# A nanobody against a BFD-like [2Fe-2S] binding protein

The target was a BFD-like [2Fe-2S] binding protein from Heliophilum fasciatum, possibly a single domain of the full protein. Its site consisted mainly of two helical stretches and the loop residues beside them. All structures and outcomes here were computed, and none came from a binding experiment.

Target sequence: MAGNRTICATHDVDYLSIRKAMCAGARTTEELIKMAGVCAACDGCKTELDGILASVCGCKKVSLQAVVDAVNNGANTVEKVSEITGAGTGDGCGKCKVLIRNIIELGR

Starting nanobody: EVQLVESGGGQVETGGSLRLSCQASGSISSFSLMAWFRQRPGKEREFVATIIIEYDTTTYGSSVKGRFTISRDNAKSTVYLQMNSLKPEDTAVYYCYAVRNGRASWGQGTQVTVSS

The two are predicted to dock like this:
């Protein structure tokens, strides 16, 4: 699931755009509407948005909560988070590392 | 607060195997992750293995990859560390680690000693 795909067909918003919004701090559907422009109402959004928001790395199937918990309990670098959780170790996962950095900075 | 109780440590010869257990209070299905760390003599505590509970995704430290396996049994509220092909440098106190509701808990540790 590392490749790009359309998520919101209504507004033609793709997976990478949603990840970019999360790398800028989006954590809720309302924030994705505002920051990525998803409609939140089409079949793609209803099917996919909750799962995307709940994960950091689709390649390695790492939950956002696991990364947030590792960060809030002492994993203060991308390298430590990746070692403990596996996040950001997949091929082509550049956005995963940026998202991890954002989580470290925000604590969320 | 989560209570974690490790067991299964002991002394074993090089090349041998041990299985560590970590029993958690309450259901582990609510944990975000569970992990094993170890502290070798004279060293800082270091990462050994993690399991991401929602997905069963496992991750290992480079020095143990291929030799150790983390697994779980939800019915027993237990996480295991199967340690094969043990080496003297695996001698350490092994700690169970778990996070529930954003709060980390550590076990008291169990000693593993690998003799030549």
């Amino acid at each position: 699931m590392a490749g790009n795909r359309t998520i919101c067909a209504t507004h033609d918003v793709d997976y990478l755009s949603i990840r970019k919004a999360m790398c800028a701090g989006a954590r809720t559907t309302e924030e994705l509407i505002k920051m990525a422009g998803v409609c939140a109402a089409c079949d793609g959004c209803k099917t996919e948005l909750d799962g995307i928001l709940a994960s950091v790395c689709g390649c390695k199937k790492v939950s956002l909560q696991a990364v947030v918990d590792a960060v809030n309990n002492g994993a203060n670098t991308v390298e430590k988070v990746s070692e403990i959780t596996g996040a950001g170790t997949g091929d082509g996962c550049g956005k995963c590392k940026v998202l991890i950095r954002n989580i470290i900075e925000l604590g969320r | 607060e989560v209570q974690l109780v490790e067991s299964g440590g002991g002394q074993v010869e090089t090349g041998g195997s041990l299985r560590l257990s970590c029993q958690a209070s309450g259901s582990i299905s609510s944990f975000s992750l569970m992990a094993w760390f170890r502290q070798r003599p004279g060293k800082e505590r270091e990462f050994v293995a993690t399991i991401i509970i929602e997905y069963d995704t496992t991750t290992y430290g480079s020095s143990v990859k291929g030799r150790f396996t983390i697994s779980r049994d939800n019915a027993k509220s237990t996480v295991y560390l199967q340690m094969n092909s043990l080496k003297p440098e695996d001698t350490a106190v092994y700690y169970c680690y778990a996070v529930r509701n954003g709060r980390a808990s550590w076990g008291q540790g169990t000693q593993v000693t690998v003799s030549s």

Residues are numbered sequentially along each chain, without an antibody numbering scheme. On the target, a loop from Lys60 to Ser63 led into a helix bearing Gln65, Ala66, Asp69, Ala70 and Asn73. A second helical stretch ran from Ser82 to Thr85, followed by Gly86. The starting nanobody placed CDR1 and CDR3 on the first helix, CDR2 across the loop and second helix, and framework Phe47 against the target's Glu83 and Ile84.

Each mutant carried one substitution in the nanobody and was compared with the reference, the best design up to that point.

## CDR2 and CDR3 against the two helices

Thr59Lys, in CDR2, was predicted to be damaging. Threonine had only grazed the target from Ser82 to Gly86, and the lysine mutant could not be placed with confidence. A positive charge might have seemed a match for the target's Glu83, but its Lys60 was also close, and a long, charged side chain may have been hard to accommodate there.

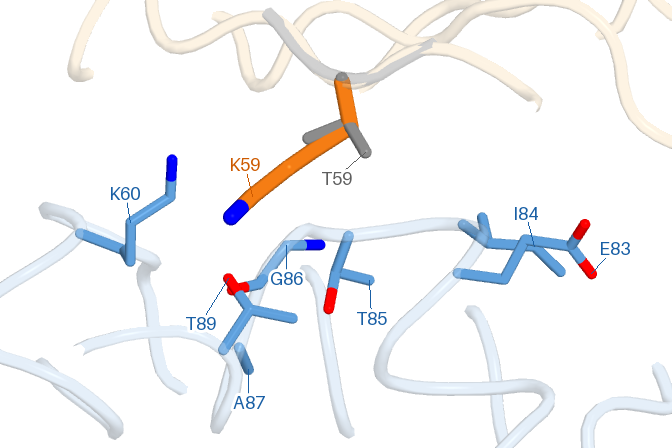
Thr59Lys overlaid on the reference pose near target Lys60, Glu83 and Gly86, with the old side chain in gray, the new one in orange and target residues in blue. Each close-up shows one of several predicted models, with close polar atoms joined by dashes; the description keeps to bonds found in a majority of the models.

With Val99Lys, in CDR3, computed binding went down. Valine had rested against the target's Asp69, so a salt bridge was conceivable, but no reliable pose emerged. Lysine may have been a poor replacement for nonpolar packing on the helix.

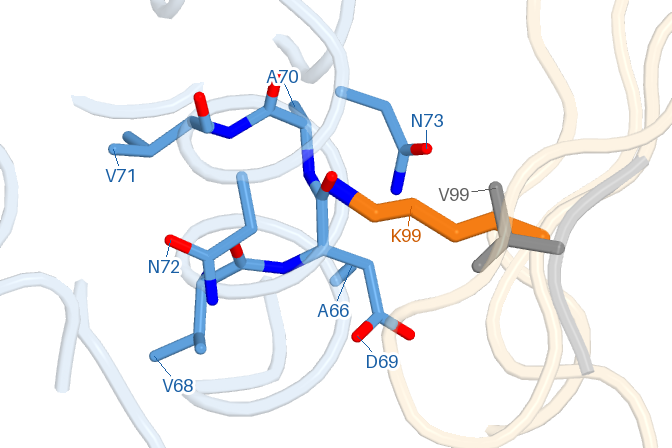
Val99Lys overlaid on the reference pose beside target Ala66, Asp69, Ala70 and Asn73.

Ile52Val, in CDR2, was expected to reduce affinity. Isoleucine had lain against the target's Ala66 and Thr85. The mutant, one methyl group smaller, had no dependable pose from which to read a cause. The starting design remained the reference.

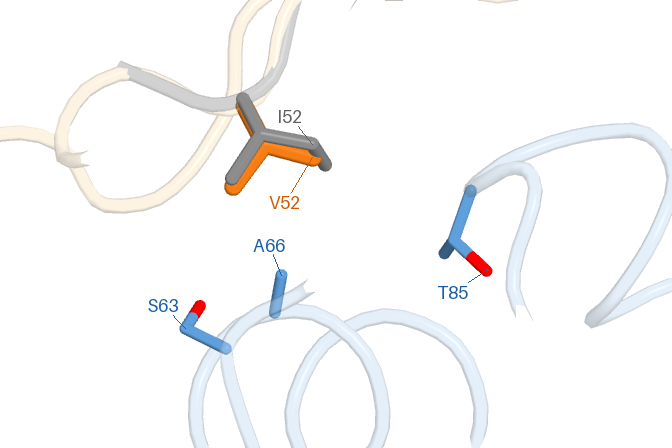
Ile52Val overlaid on the reference pose with target Ser63, Ala66 and Thr85.

## The target's Asp69 helix and the surface beside it

Val99Phe was predicted to be strongly beneficial and became the reference. Where valine had reached only the target's Asp69, phenylalanine covered Asp69, Ala70 and Asn73. A broad ring probably suited this surface because alanine's small side chain leaves room to lie close to the helix.

Other contacts shifted too. The nanobody's Leu33 gained packing on the target's Ile84 and Thr85, while its Ile52 exchanged the target's Ala66 for Val62.

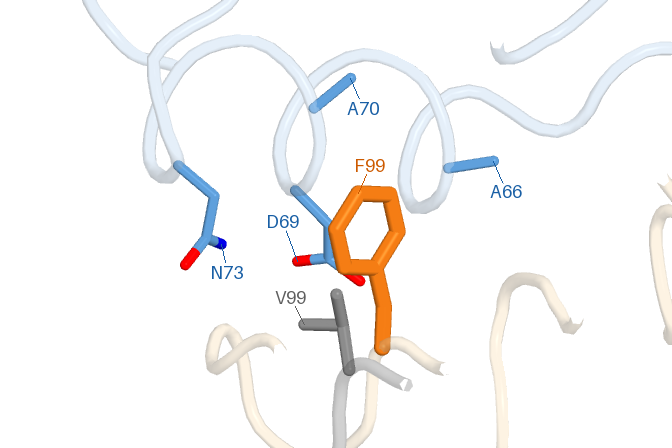
Val99Phe beside target Ala66, Asp69, Ala70 and Asn73.

Ile52Val, repeated on the new reference, sent computed binding sharply down. Isoleucine had now been bridging the target's Val62 and Thr85, and the valine mutant again lacked a trustworthy pose. The shorter side chain may have offered too little support in this background.

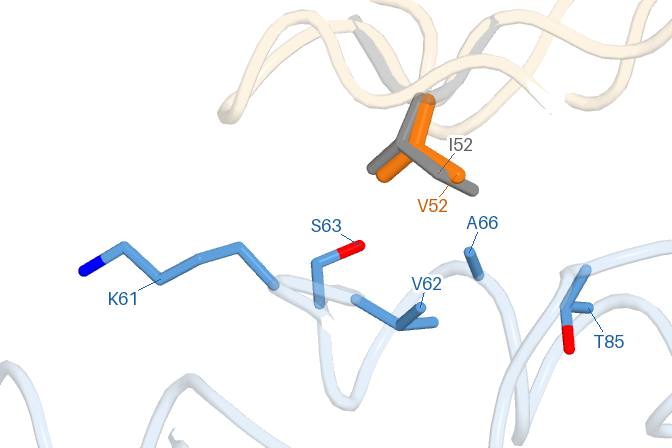
Ile52Val overlaid on the reference pose among target Val62, Ala66 and Thr85.

Ile52Pro was predicted to be very harmful. No convincing arrangement replaced isoleucine's packing on the target's Val62 and Thr85. Proline restricts the backbone and removes its amide hydrogen, so it may have disturbed the shape of CDR2 as well as the contact.

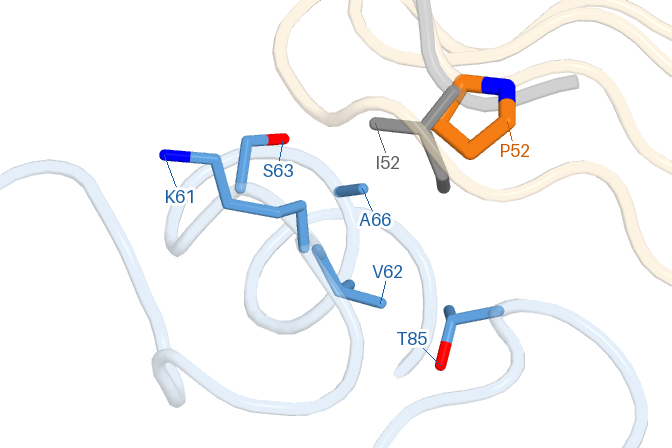
Ile52Pro overlaid on the reference pose near target Val62, Ser63 and Thr85.

## The target's Glu83 to Gly86 segment and neighbouring contacts

Thr59Asn was expected to enhance affinity and was carried forward alongside Phe99. In the preceding reference, threonine had packed against the target's Gly86. Asparagine kept that contact and added a hydrogen bond to the backbone of the target's Glu83. Carbonyls at the end of a helix often lack partners, and a short, neutral amide probably served this one better than the lysine tried earlier.

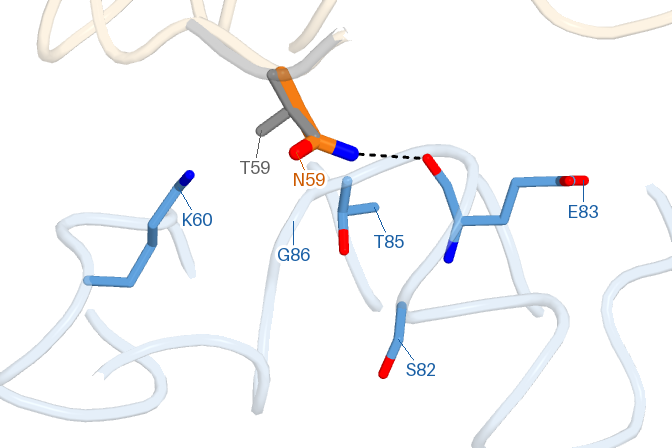
Thr59Asn with target Lys60, Glu83, Thr85 and Gly86.

For Phe99Tyr, computed binding fell steeply. Phenylalanine had covered the target's Asp69, Ala70 and Asn73, whereas the tyrosine mutant had no well-supported pose. The only chemical difference was a hydroxyl group, and the contacts did not explain so large a loss.

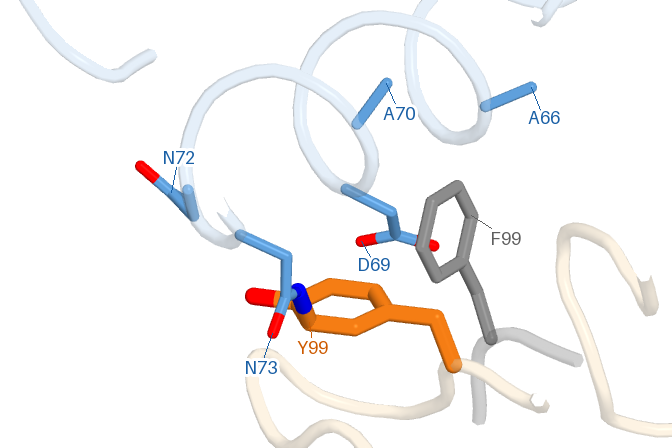
Phe99Tyr near target Asp69, Ala70, Asn72 and Asn73.

Ile52Lys was predicted to be highly deleterious. The packing on the target's Val62 and Thr85 gave way to an uncertain pose. Placing a charge against this largely nonpolar patch would probably have cost hydration without providing an acidic partner.

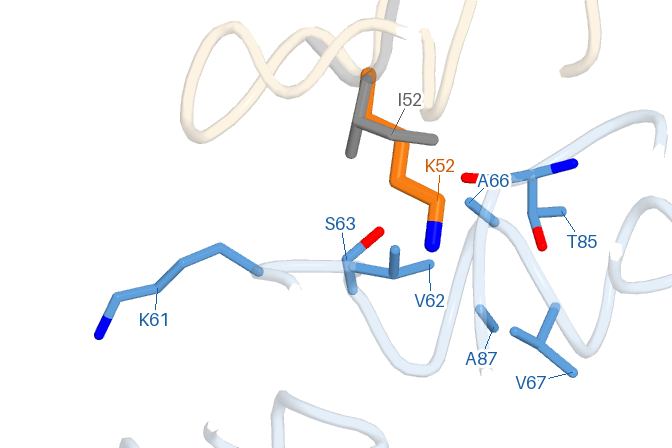
Ile52Lys overlaid on the reference pose among target Lys61, Val62, Ala66 and Thr85.

Thr50Ser, in CDR2, was predicted to be advantageous and joined Asn59 and Phe99 in the reference. Threonine had both packed on the target's Ile84 and hydrogen-bonded to its backbone. Serine kept the bond but gave up the packing, and the nanobody's Phe99 now reached Ile84. Removing a methyl group may have let Ile84 settle closer to the ring, an example of a smaller residue making room for a contact elsewhere.

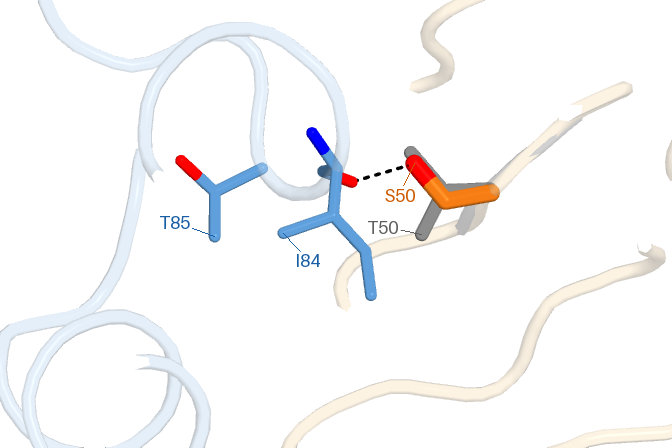
Thr50Ser beside target Ile84 and Thr85.

## Nonpolar contacts spanning the helices

Phe99Ile was expected to reduce affinity. Phenylalanine had touched the target's Asp69, Ala70, Asn73 and Ile84, but isoleucine, like the original valine, reached only Asp69. The nanobody's Leu33 also lost the target's Ala66, and a new hydrogen bond from its Asn59 to the target's Lys60 did not make up the difference. Hydrophobicity alone was apparently insufficient without the ring's reach.

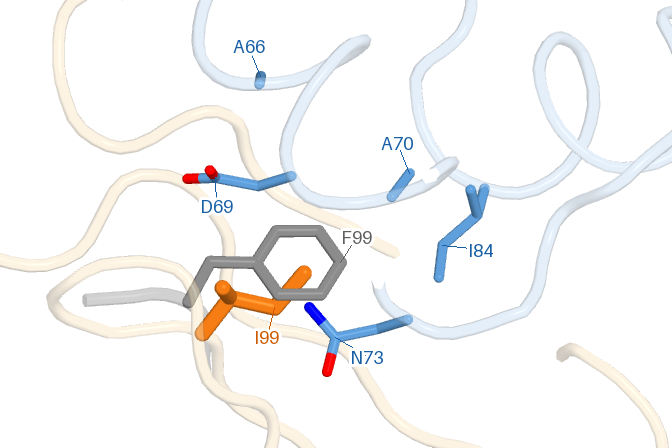
Phe99Ile with target Asp69, Ala70, Asn73 and Ile84.

Leu33Glu, in CDR1, was predicted to be severely damaging. Leucine had joined the target's Ala66 on one helix to Ile84 and Thr85 on the other, and the glutamate mutant could not be positioned reliably. Burying a carboxylate among these mostly nonpolar groups was the likely penalty.

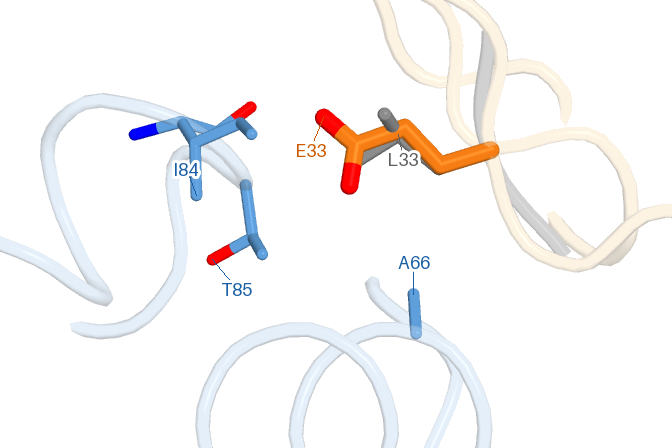
Leu33Glu overlaid on the reference pose with target Ala66, Ile84 and Thr85.

## The target's Lys60 loop and the ends of its Asp69 helix

Tyr55Phe, in CDR2, was predicted to be neutral and was not adopted. Both rings packed along the target's Lys61, Val62 and Ser63, suggesting that the hydroxyl contributed little.

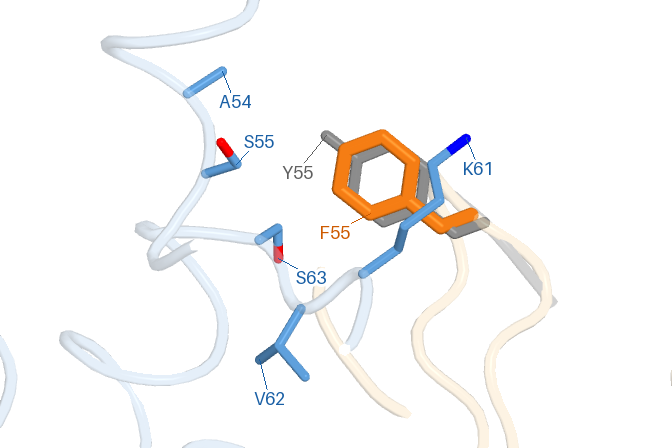
Tyr55Phe against target Lys61, Val62 and Ser63.

Arg103Gln, in CDR3, left computed binding about level, and arginine stayed. Either side chain only brushed the target's Asn73, so the positive charge seemed dispensable.

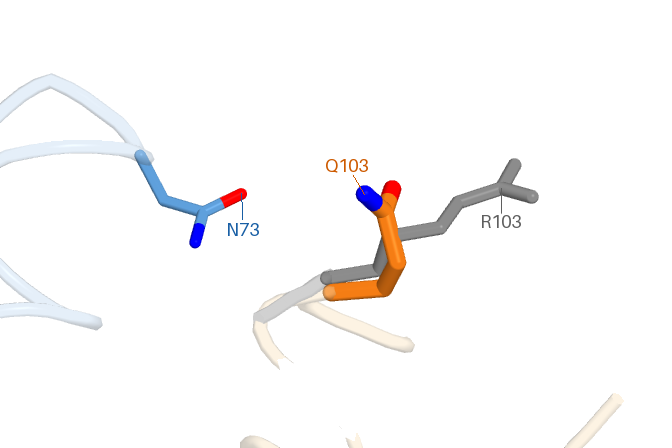
Arg103Gln near target Asn73.

Thr58Asn, in CDR2, was predicted to be harmless, though it was not kept. The hydrogen bond to the target's Lys60 came from the nanobody's backbone and survived the change of side chain.

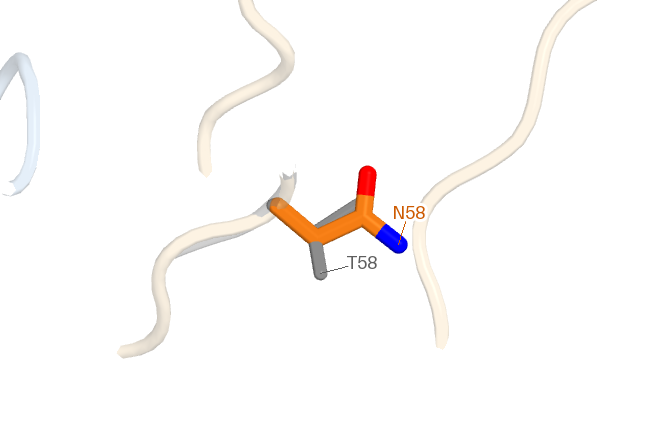
Thr58Asn, with no target residue near enough to be drawn.

Ser32Thr, in CDR1, was predicted to be tolerated but did not displace the reference. Threonine preserved serine's hydrogen bond to the target's Asp69 and its packing on Gln65 and Ala66. The nanobody's Leu33 lost the target's Ala66 and its Phe99 lost Ile84, so neither contact appeared essential on its own.

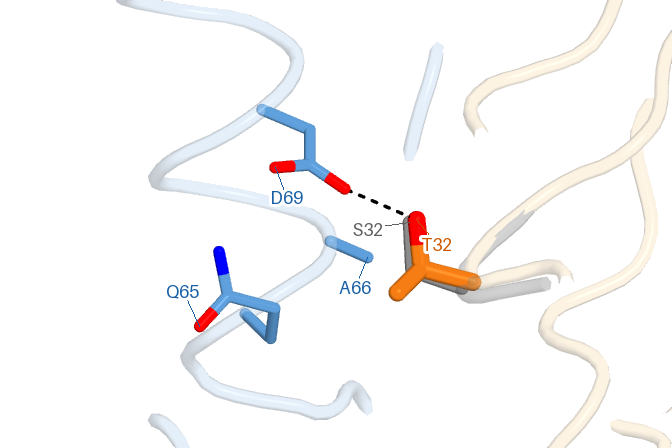
Ser32Thr beside target Gln65, Ala66 and Asp69.

Arg103Asn was not expected to alter affinity appreciably, and the reference stood. Like arginine and glutamine, asparagine made only glancing contact with the target's Asn73, consistent with a peripheral position.

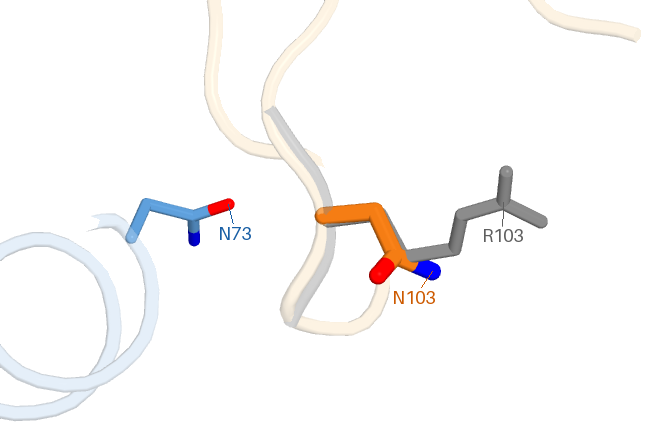
Arg103Asn near target Asn73.

## The target's Val62 and Ala70 surfaces

Ile52Val, on this reference, was predicted to be neutral and was not retained. Valine held the contact with the target's Val62 and lost the one with Thr85. The same substitution had been unfavorable twice before. Ser50 and Asn59, both acquired since, may have made the interface less dependent on isoleucine, although their separate roles in this were not tested.

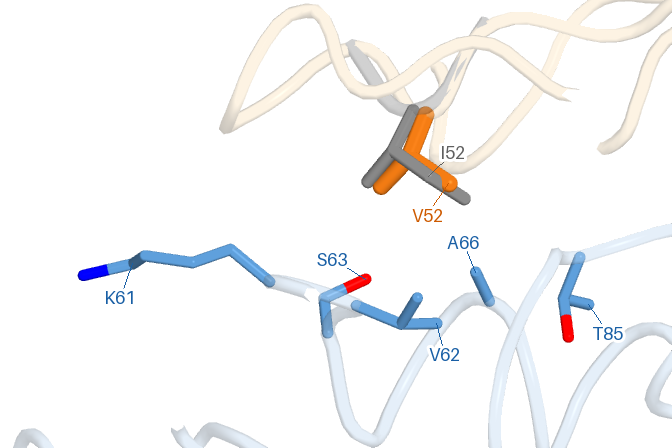
Ile52Val with target Val62, Ala66 and Thr85.

With Phe99Tyr, computed binding was now essentially unchanged, and phenylalanine stayed. Tyrosine reproduced the packing on the target's Asp69, Ala70, Asn73 and Ile84. Only Thr50Ser distinguished this background from the one in which tyrosine had fared so poorly. The hydroxyl was therefore not inherently incompatible with the site, and the earlier loss may have reflected a different fit or an uncertain prediction.

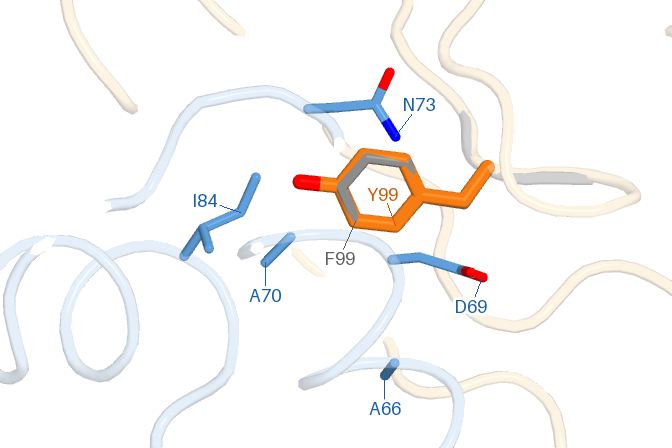
Phe99Tyr against target Asp69, Ala70, Asn73 and Ile84.

## The whole interface

The best design was Thr50Ser/Thr59Asn/Val99Phe. Its predicted binding was far better than that of the starting nanobody, and its modelled interface was of moderate confidence.

Final nanobody: EVQLVESGGGQVETGGSLRLSCQASGSISSFSLMAWFRQRPGKEREFVASIIIEYDTTNYGSSVKGRFTISRDNAKSTVYLQMNSLKPEDTAVYYCYAFRNGRASWGQGTQVTVSS

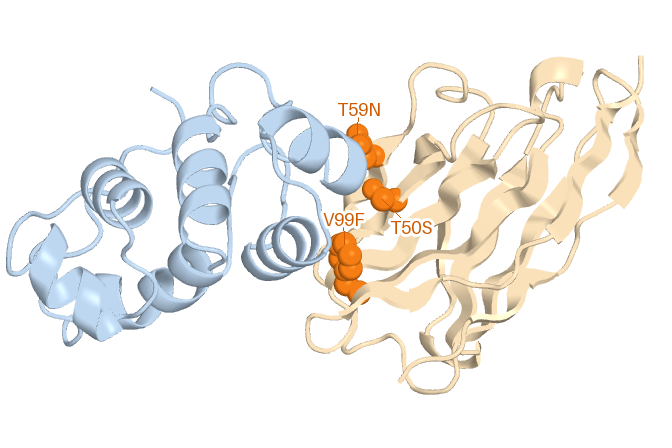
The final complex, with the target in pale blue, the nanobody in pale orange and the side chains that differ from the start as orange spheres.

The predictions favored a nonpolar cluster around the target's Ile84, supplied by the nanobody's Leu33, Phe37, Phe47, Tyr97 and Phe99. Of the nanobody positions varied, 99 gave the largest gain and called for an aromatic ring along the target's Asp69, Ala70 and Asn73, most consistently phenylalanine. Leucine suited position 33, between the helices, and isoleucine was the dependable choice at 52, against the target's Val62 and Thr85.

Short polar side chains were favored where the target offered backbone: Ser50 for its Ile84 and Asn59 for its Glu83. The nanobody's position 32 accepted serine or threonine as a partner for the target's Asp69, position 55 took either tyrosine or phenylalanine, and 58 and 103 tolerated the polar replacements tried. Backbone hydrogen bonds from the nanobody's Gly102 and Ala104 held the target's Asn73.

The predictions argued against glutamate at nanobody position 33, lysine at 52, 59 or 99, proline at 52, and valine or isoleucine at 99. Valine at 52 and tyrosine at 99 were tolerated only once all three retained substitutions were in place.